Tuning a minibinder against a bacterial nucleotidyltransferase

An arginine near the start of the target's chain meets the starting binder in two ways, lying against a phenylalanine ring while pairing its charge with glutamates. The target is a bacterial nucleotidyltransferase family protein, and the binder is a three-helix design of 63 residues. Nothing here is measured in a lab: structures and outcomes alike are computed predictions.

Target sequence: MRPSSRVAQVCQLLNAEEARYLVVGAIAMQLWGTTRATRDIDILIDPTLENADRVLRALGHLPVGVAAEFTAADIVSRGVTMIGDTPNVDILTRAWNLQWCDAERDIAVFTIDGVAVPTVSLRSLIESKRTGRLQDLADIQVLEELQRLAGKP

Starting binder: QLGEFGEELFRPEKRSIAELSRIIALHEFILRVVPGGYSPDELALNRRRLAQMKRVRAEKLAQ

Predicted complex (target, then binder):
């Protein structure tokens, strides 16, 4: 059955190809419980050619088929590749200071419409926000408060 | 309009009382300190969701 959530729809496609990815950015912020506007789904991926190919195959099932315009080499050679489909999906091989090898060691998995949504931990999300930009500094402030609330003595 | 995914992911009825209480406190913090980078529309959405979560928590506590 097709999930009603577009985040779940994208993750279902990725999961079917056994892609290695983690939801980051504003969607991760929302999954952890904050309210942040976004029009994009950001995913951090294992930056191997084999995995990039799995990601592109999965996203090739989106309605417009924009992923067909890219190769696995395109993905791994860039920090960000924007797949302007419906929904928009941004493929990141590095989320600022956050790399796949660190992020995969500590993840959260949410369930949305019966679909597993692998997501960066709060610690990793904070690390991905260390950009110096005002909005990202505000996000760190919010995420650190969430950590404090979750870790009550 | 605010981001198109927000309503799909915001499901307070499916969260525990403990989880709701943490998220409620977080929204109260955001509205109190007003972190940089929050637009008036995002703050308004935060206020609306805070009220919704408080109603849902009250309903869960009454059961």
């Amino acid at each position: 059955m097709r999930p009603s959530s577009r985040v779940a729809q994208v993750c279902q496609l990725l999961n079917a190809e056994e892609a290695r990815y983690l939801v980051v950015g504003a969607i991760a912020m929302q999954l952890w419980g904050t309210t942040r506007a976004t029009r994009d789904i950001d995913i951090l991926i294992d930056p191997t050619l084999e995995n990039a190919d799995r990601v592109l195959r999965a996203l090739g099932h989106l309605p417009v088929g924009v992923a067909a315009e890219f190769t696995a080499a395109d993905i791994v050679s860039r920090g960000v590749t924007m797949i302007g489909d419906t929904p928009n999906v941004d493929i990141l091989t590095r989320a600022w200071n956050l790399q796949w090898c660190d992020a995969e060691r500590d993840i959260a998995v949410f369930t949305i419409d019966g679909v597993a949504v692998p997501t960066v931990s709060l610690r990793s999300l904070i690390e991905s926000k260390r950009t110096g930009r005002l909005q990202d500094l505000a996000d760190i402030q919010v995420l650190e408060e969430l950590q404090r609330l979750a870790g009550k003595p | 309009q605010l981001g198109e995914f927000g309503e799909e992911l915001f499901r307070p009825e499916k969260r525990s009382i403990a989880e709701l209480s943490r998220i409620i406190a977080l929204h109260e913090f955001i509205l109190r300190v007003v972190p940089g980078g929050y637009s008036p529309d995002e703050l308004a959405l935060n206020r609306r969701r805070l009220a919704q979560m408080k109603r849902v928590r009250a309903e869960k506590l009454a059961q």

That arginine is target R6, beside the binder's first helix. The second helix lies along target V142 to A150, and the third meets a target loop at T35 and R36. Each variant is built on the best design so far, called the baseline, and compared with it.

In the starting design, F5 nestles among target residues including R6, V7, I27 and I41, and E8 forms a salt bridge with target R6. F29 rests on target Q141 and E145, and Y38 on target R36 and V142. How is binding affected by F5->T/E8->Y/F29->Y/Y38->S?

Prediction: Very negatively. T5 reaches only target I27, Y8 loses the salt bridge, and S38 hardly meets the target. Removing a well-surrounded ring at position 5 is a plausible cost, though the mutations cannot be judged separately.

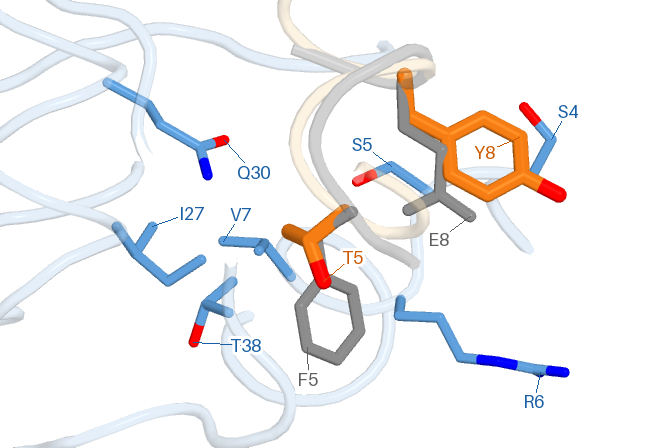
F5->T/E8->Y near target R6, V7 and I27, with old side chains gray, new ones orange and target residues blue. These views use one predicted model apiece and draw its polar contacts as dashes; the discussion ignores those that don't recur across predictions.

Binder G6 grazes target Q30, and L9 sits in a patch that includes target V7, I27, L31 and I112. P35 touches target A138, and N46 target T35. How does G6->Y/L9->F/P35->G/N46->V change binding?

Prediction: It leaves binding about as is, and the baseline stays. F9 keeps most of the patch, and Y6 hydrogen-bonds to target Q30 through its backbone. Binder V34 takes over the contact with target A138. Gains may offset losses, which include binder R11's salt bridge.

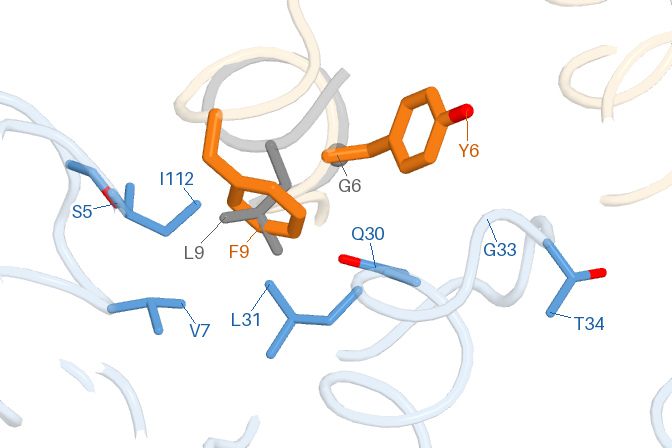
L9->F/G6->Y near target V7, Q30, L31 and I112.

Binder R11 pairs with target D113, L26 lies between target T34 and the helix bearing V142 and L149, V33 skims target Q141, and R49 hydrogen-bonds to target T35. How would a binder carrying R11->V/L26->M/V33->W/R49->M fare?

Prediction: Likely far worse than the baseline. The salt bridge and hydrogen bond vanish, M26 loses target E145 and L149, and W33 finds no stable partner. The new nonpolar side chains seem to offer little in return for the polar links they remove.

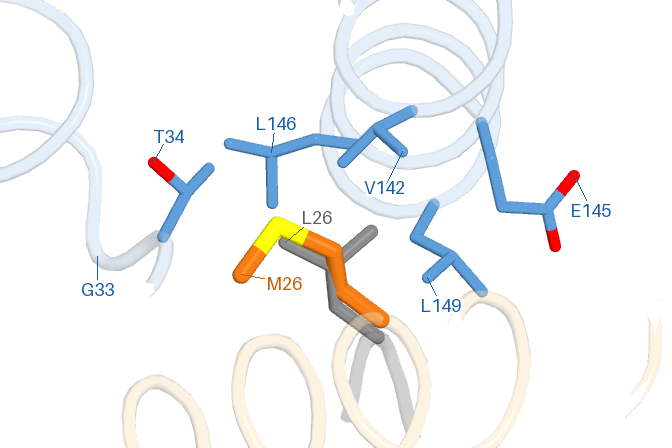
L26->M among target T34, V142, E145, L146 and L149.

Binder H27 hydrogen-bonds to target T35, and R15 brushes target Q30 and L31, while E8 and Y38 engage target R6 and R36 respectively. What is the effect of E8->P/R15->H/H27->Y/Y38->N?

Prediction: Strongly negative. The binder cannot be placed reliably, so there are no new contacts to interpret. Proline lacks the backbone hydrogen a helix relies on and may disturb the first helix, but that is only an inference.

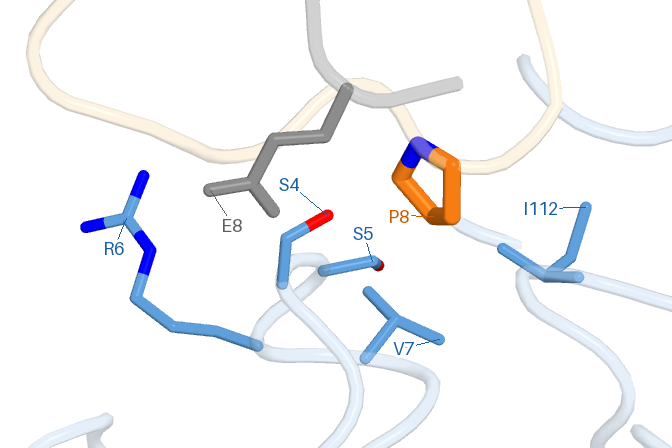
E8->P near target S5, R6 and V7, with the variant laid onto the earlier design's pose.

Binder Q1 is just within reach of target R39, R22 lies on target L149 and A150, I23 meets target G33, and Y38 spans target R36 and V142. What does Q1->N/R22->E/I23->L/Y38->E do to binding?

Prediction: It erodes binding. E22 and L23 keep the same neighbors, but E38 trades the tyrosine's packing for a hydrogen bond to target T35, and binder H27 loses its own bond there. The missing ring may be part of the cost.

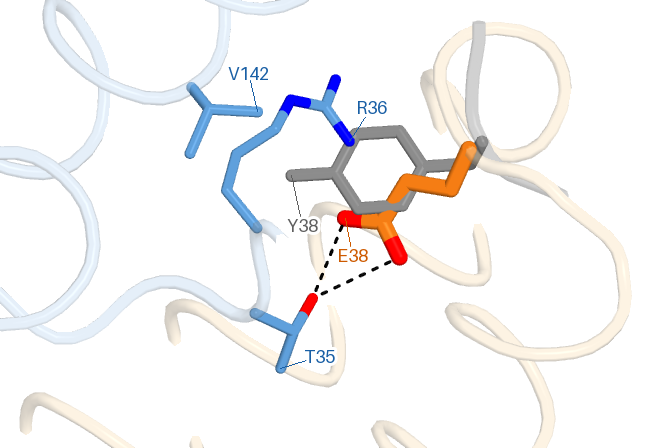
Y38->E beside target T35, R36 and V142.

Binder G37 makes only glancing contact with target R36, L134 and Q135, while R49 bonds to target T35. Were the binder to carry G37->S/R49->Q, how would it fare?

Prediction: Likely better, and this becomes the baseline. The S37 backbone hydrogen-bonds to target R36. Q49 largely lets go of target T35, but binder N46 gains a bond to it. Serine may steady the binder's loop, being less flexible than glycine, though either mutation could be responsible.

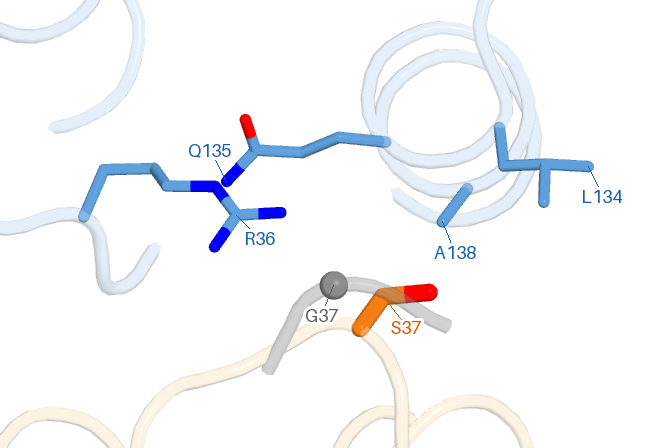
G37->S near target R36, L134, Q135 and A138.

The small binder residue A25 rests against target L149. How is binding affected by A25->F?

Prediction: Negatively. F25 touches target E145 as well as L149, while binder R22 loses target A150. With only one mutation, the cost belongs to the phenylalanine, whose bulk may keep the helices from sitting comfortably together.

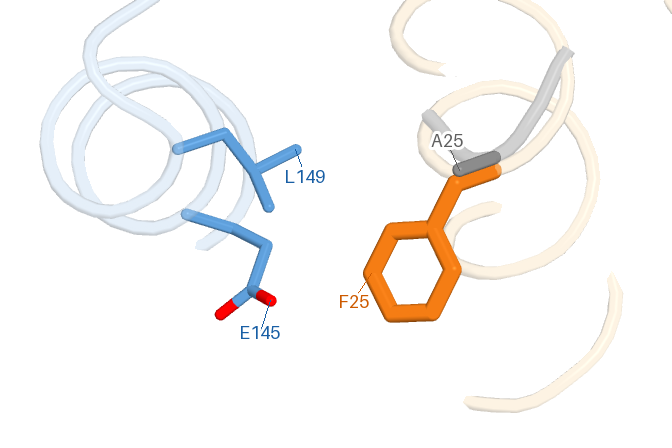
A25->F against target E145 and L149.

Binder E8 pairs with target R6, and E42 with target R36. L9 sits among target V7, L31 and I112, and A25 on target L149. How does E8->L/L9->R/A25->K/E42->D change binding?

Prediction: It erodes binding severely. L8 leaves target R6 for the hydrophobic patch, and R9 bonds to the backbone of target L31. D42 keeps its salt bridge. Moving the leucine one place along probably shifts how the first helix faces the target.

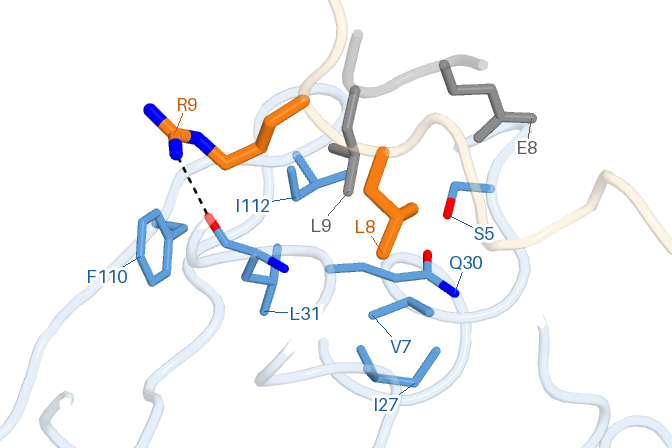
E8->L/L9->R near target V7, L31, F110 and I112, with the old binder laid onto the new pose.

Binder E8 holds both the charge and the backbone of target R6, and R11 bridges to target D113. How would E8->Y/R11->H compare with the baseline?

Prediction: Likely worse. Y8 touches only target S5, H11 has no lasting contact, and binder E4 also loses its salt bridge to target R6. Charge pairing around the first helix appears to matter.

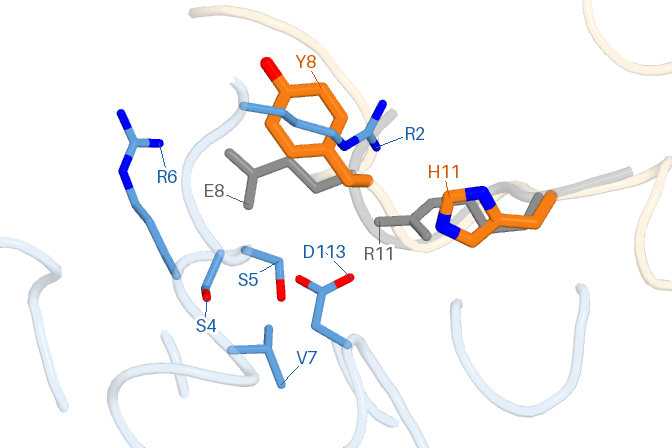
E8->Y/R11->H near target S5, R6 and D113.

With E8 still paired to target R6 and Q49 only skimming target T35, how does binding respond to E8->D/Q49->R?

Prediction: Negatively. D8 bonds to target S5 instead of R6, and binder E4 again loses its bridge. R49 regains its bond to target T35 as binder N46 loses one. Aspartate may be too short at position 8, although restoring the arginine could also contribute.

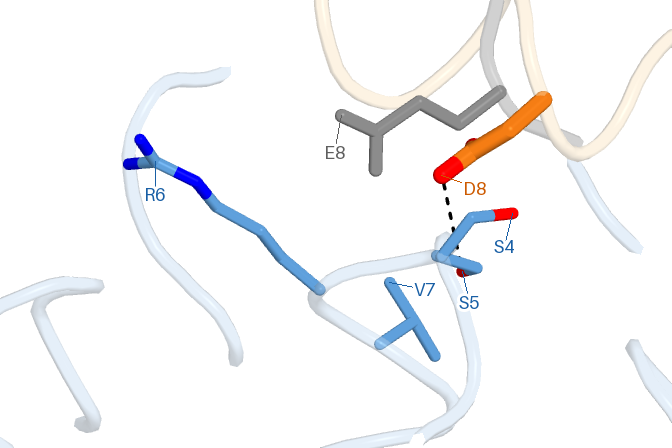
E8->D beside target S4, S5, R6 and V7.

In the baseline, I23 only brushes target G33. What does I23->L do to binding?

Prediction: It boosts binding, and L23 is carried forward. Leucine settles against target G33, perhaps because its shape better fits the backbone that glycine leaves exposed. It also favors helices more than isoleucine does. Its benefit may have been masked in the earlier variant that included Y38->E.

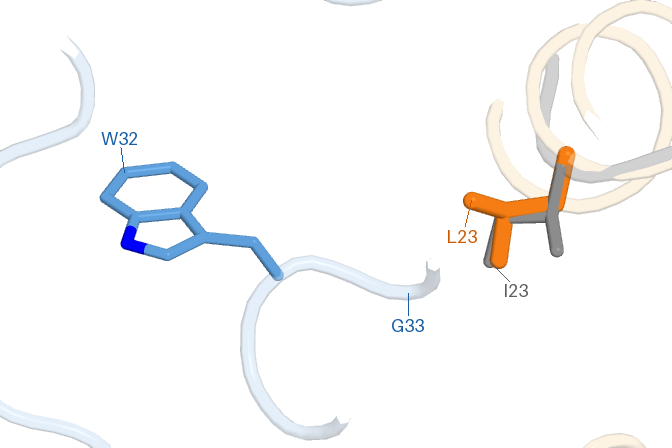
I23->L next to target W32 and G33.

Binder G3 grazes target A37, and the G6 backbone bonds to target Q30. R22 lies on target L149 and A150, and N46 bonds to target T35. How would the binder fare with G3->T/G6->A/R22->I/N46->D?

Prediction: Likely better, and all four mutations join the baseline. A6 adds packing against target Q30 and the others keep their partners, although binder H27 and Q49 lose bonds to target T35. The contacts explain little here. Replacing glycines may stabilize the first helix, and isoleucine may suit its nonpolar neighbors.

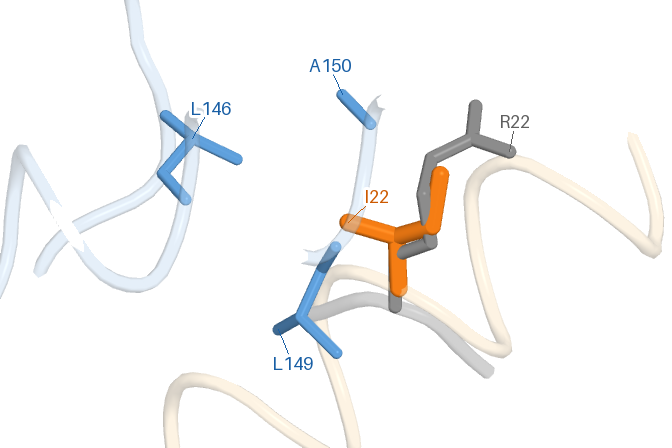
R22->I near target L146, L149 and A150.

Binder L2 now lies along target T38 and R39, joined backbone to backbone with T38, and Y38 leans on target R36. How is binding affected by L2->D/Y38->D?

Prediction: Negatively. D2 and D38 form salt bridges with target R39 and R36 respectively, but binder F29 and V34 lose their packing against target V142 and A138. Salt bridges must compete with water, and these may not repay the lost packing.

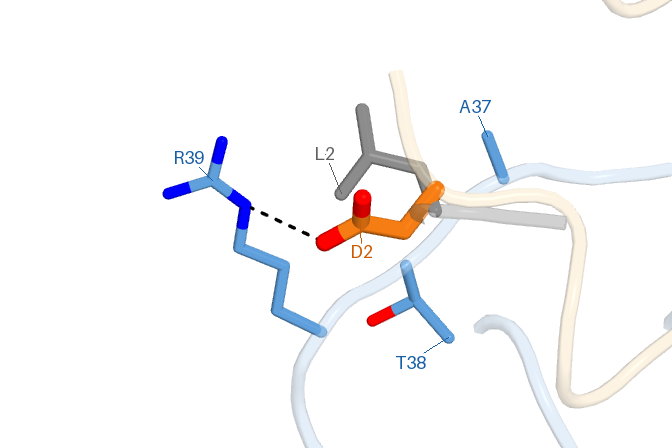
L2->D beside target A37, T38 and R39.

Binder Q1 has no stable partner, L2 runs along target T38 and R39, L23 meets target G33, and D46 bonds to target T35. How does Q1->G/L2->P/L23->F/D46->N change binding?

Prediction: It leaves binding much the same, so the baseline stands. P2 preserves the backbone bond, and F23 and N46 keep the contacts of the residues they replace, which probably explains the tolerance.

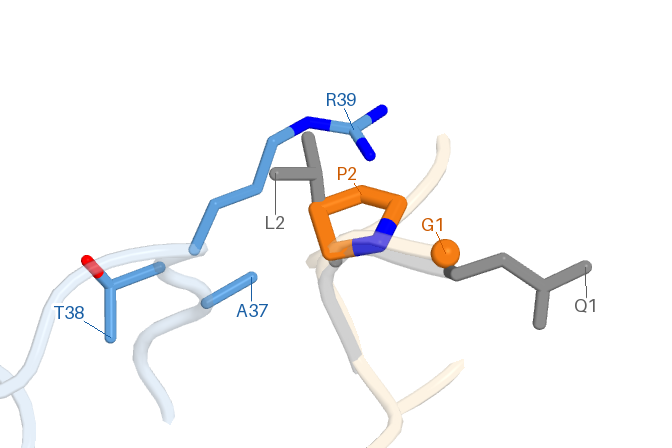
L2->P/Q1->G near target A37, T38 and R39.

Binder L9 occupies the patch of target V7, L31 and I112, and L26 sits between target T34 and the V142 to L149 stretch. L2 and D46 bond to target T38 and T35 respectively. How would a binder with L2->D/L9->K/L26->Y/D46->Q fare?

Prediction: Likely far worse. The binder adopts a different pose, with K9 nearly out of contact, Q46 detached and Y26 bonded to target D139. A charge in the hydrophobic patch and a larger ring at position 26 could each dislodge it.

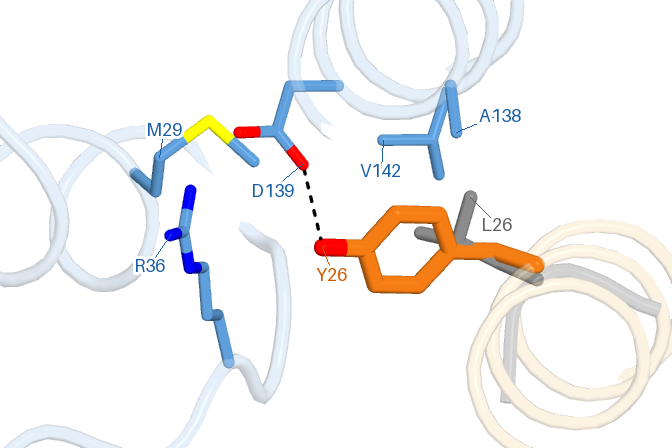
L26->Y near target A138, D139 and V142, with the old binder laid onto the new pose.

Binder E42 pairs with target R36 and bonds to the backbone of target A37, while L2 holds the backbone of target T38. What is the effect of L2->D/E42->R?

Prediction: Strongly negative. R42 puts a positive charge beside target R36, and D2 loses the backbone bond. Repulsion is a likely cause, but every variant containing D2 does poorly, so the blame may be shared.

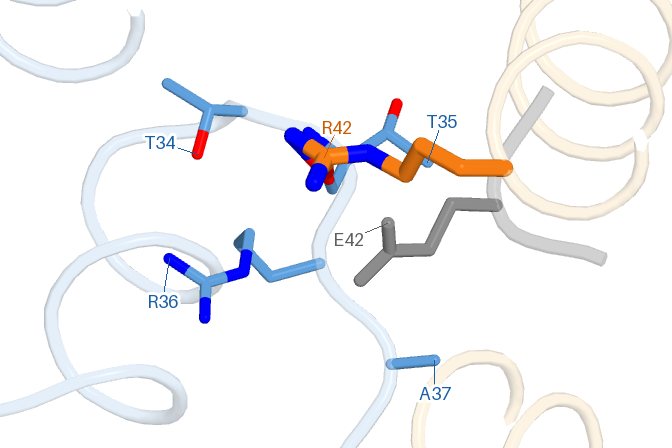
E42->R beside target T35, R36 and A37.

The best design carries G3->T/G6->A/R22->I/I23->L/G37->S/N46->D/R49->Q. It has a confidently modelled interface and is predicted to bind far better than the start.

Final binder: QLTEFAEELFRPEKRSIAELSILIALHEFILRVVPGSYSPDELALDRRQLAQMKRVRAEKLAQ

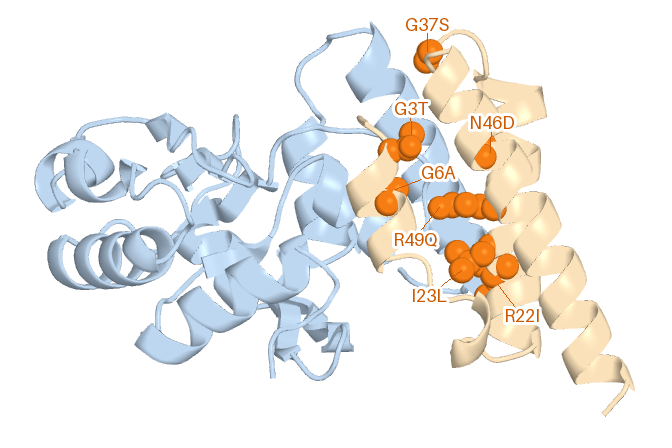
The final complex, with the target pale blue, the binder pale orange and side chains that differ from the start as orange spheres.

The predictions favor hydrophobic anchors on two binder helices. On the first, these are a phenylalanine at 5, among target V7, I27 and I41, and a leucine or perhaps phenylalanine at 9, against target L31 and I112. On the second, they are leucines at 23 and 26, with a small alanine at 25 facing target L149. Only positions 23 and 25 are tested alone, so the other preferences are inferred from combined mutations.

Around the anchors, the favored design has glutamates at 8 and 42 for target R6 and R36, arginine at 11 for target D113, tyrosine at 38 against target R36, and aspartate or asparagine at 46 for target T35. Replacing the binder's glycines at 3, 6 and 37 with small side chains accompanies predicted gains. The predictions argue against shrinking position 5, putting a charge at 9, adding bulk at 25, replacing the glutamate at 8, reversing the charge at 42, or trading packing at 2 and 38 for acidic side chains.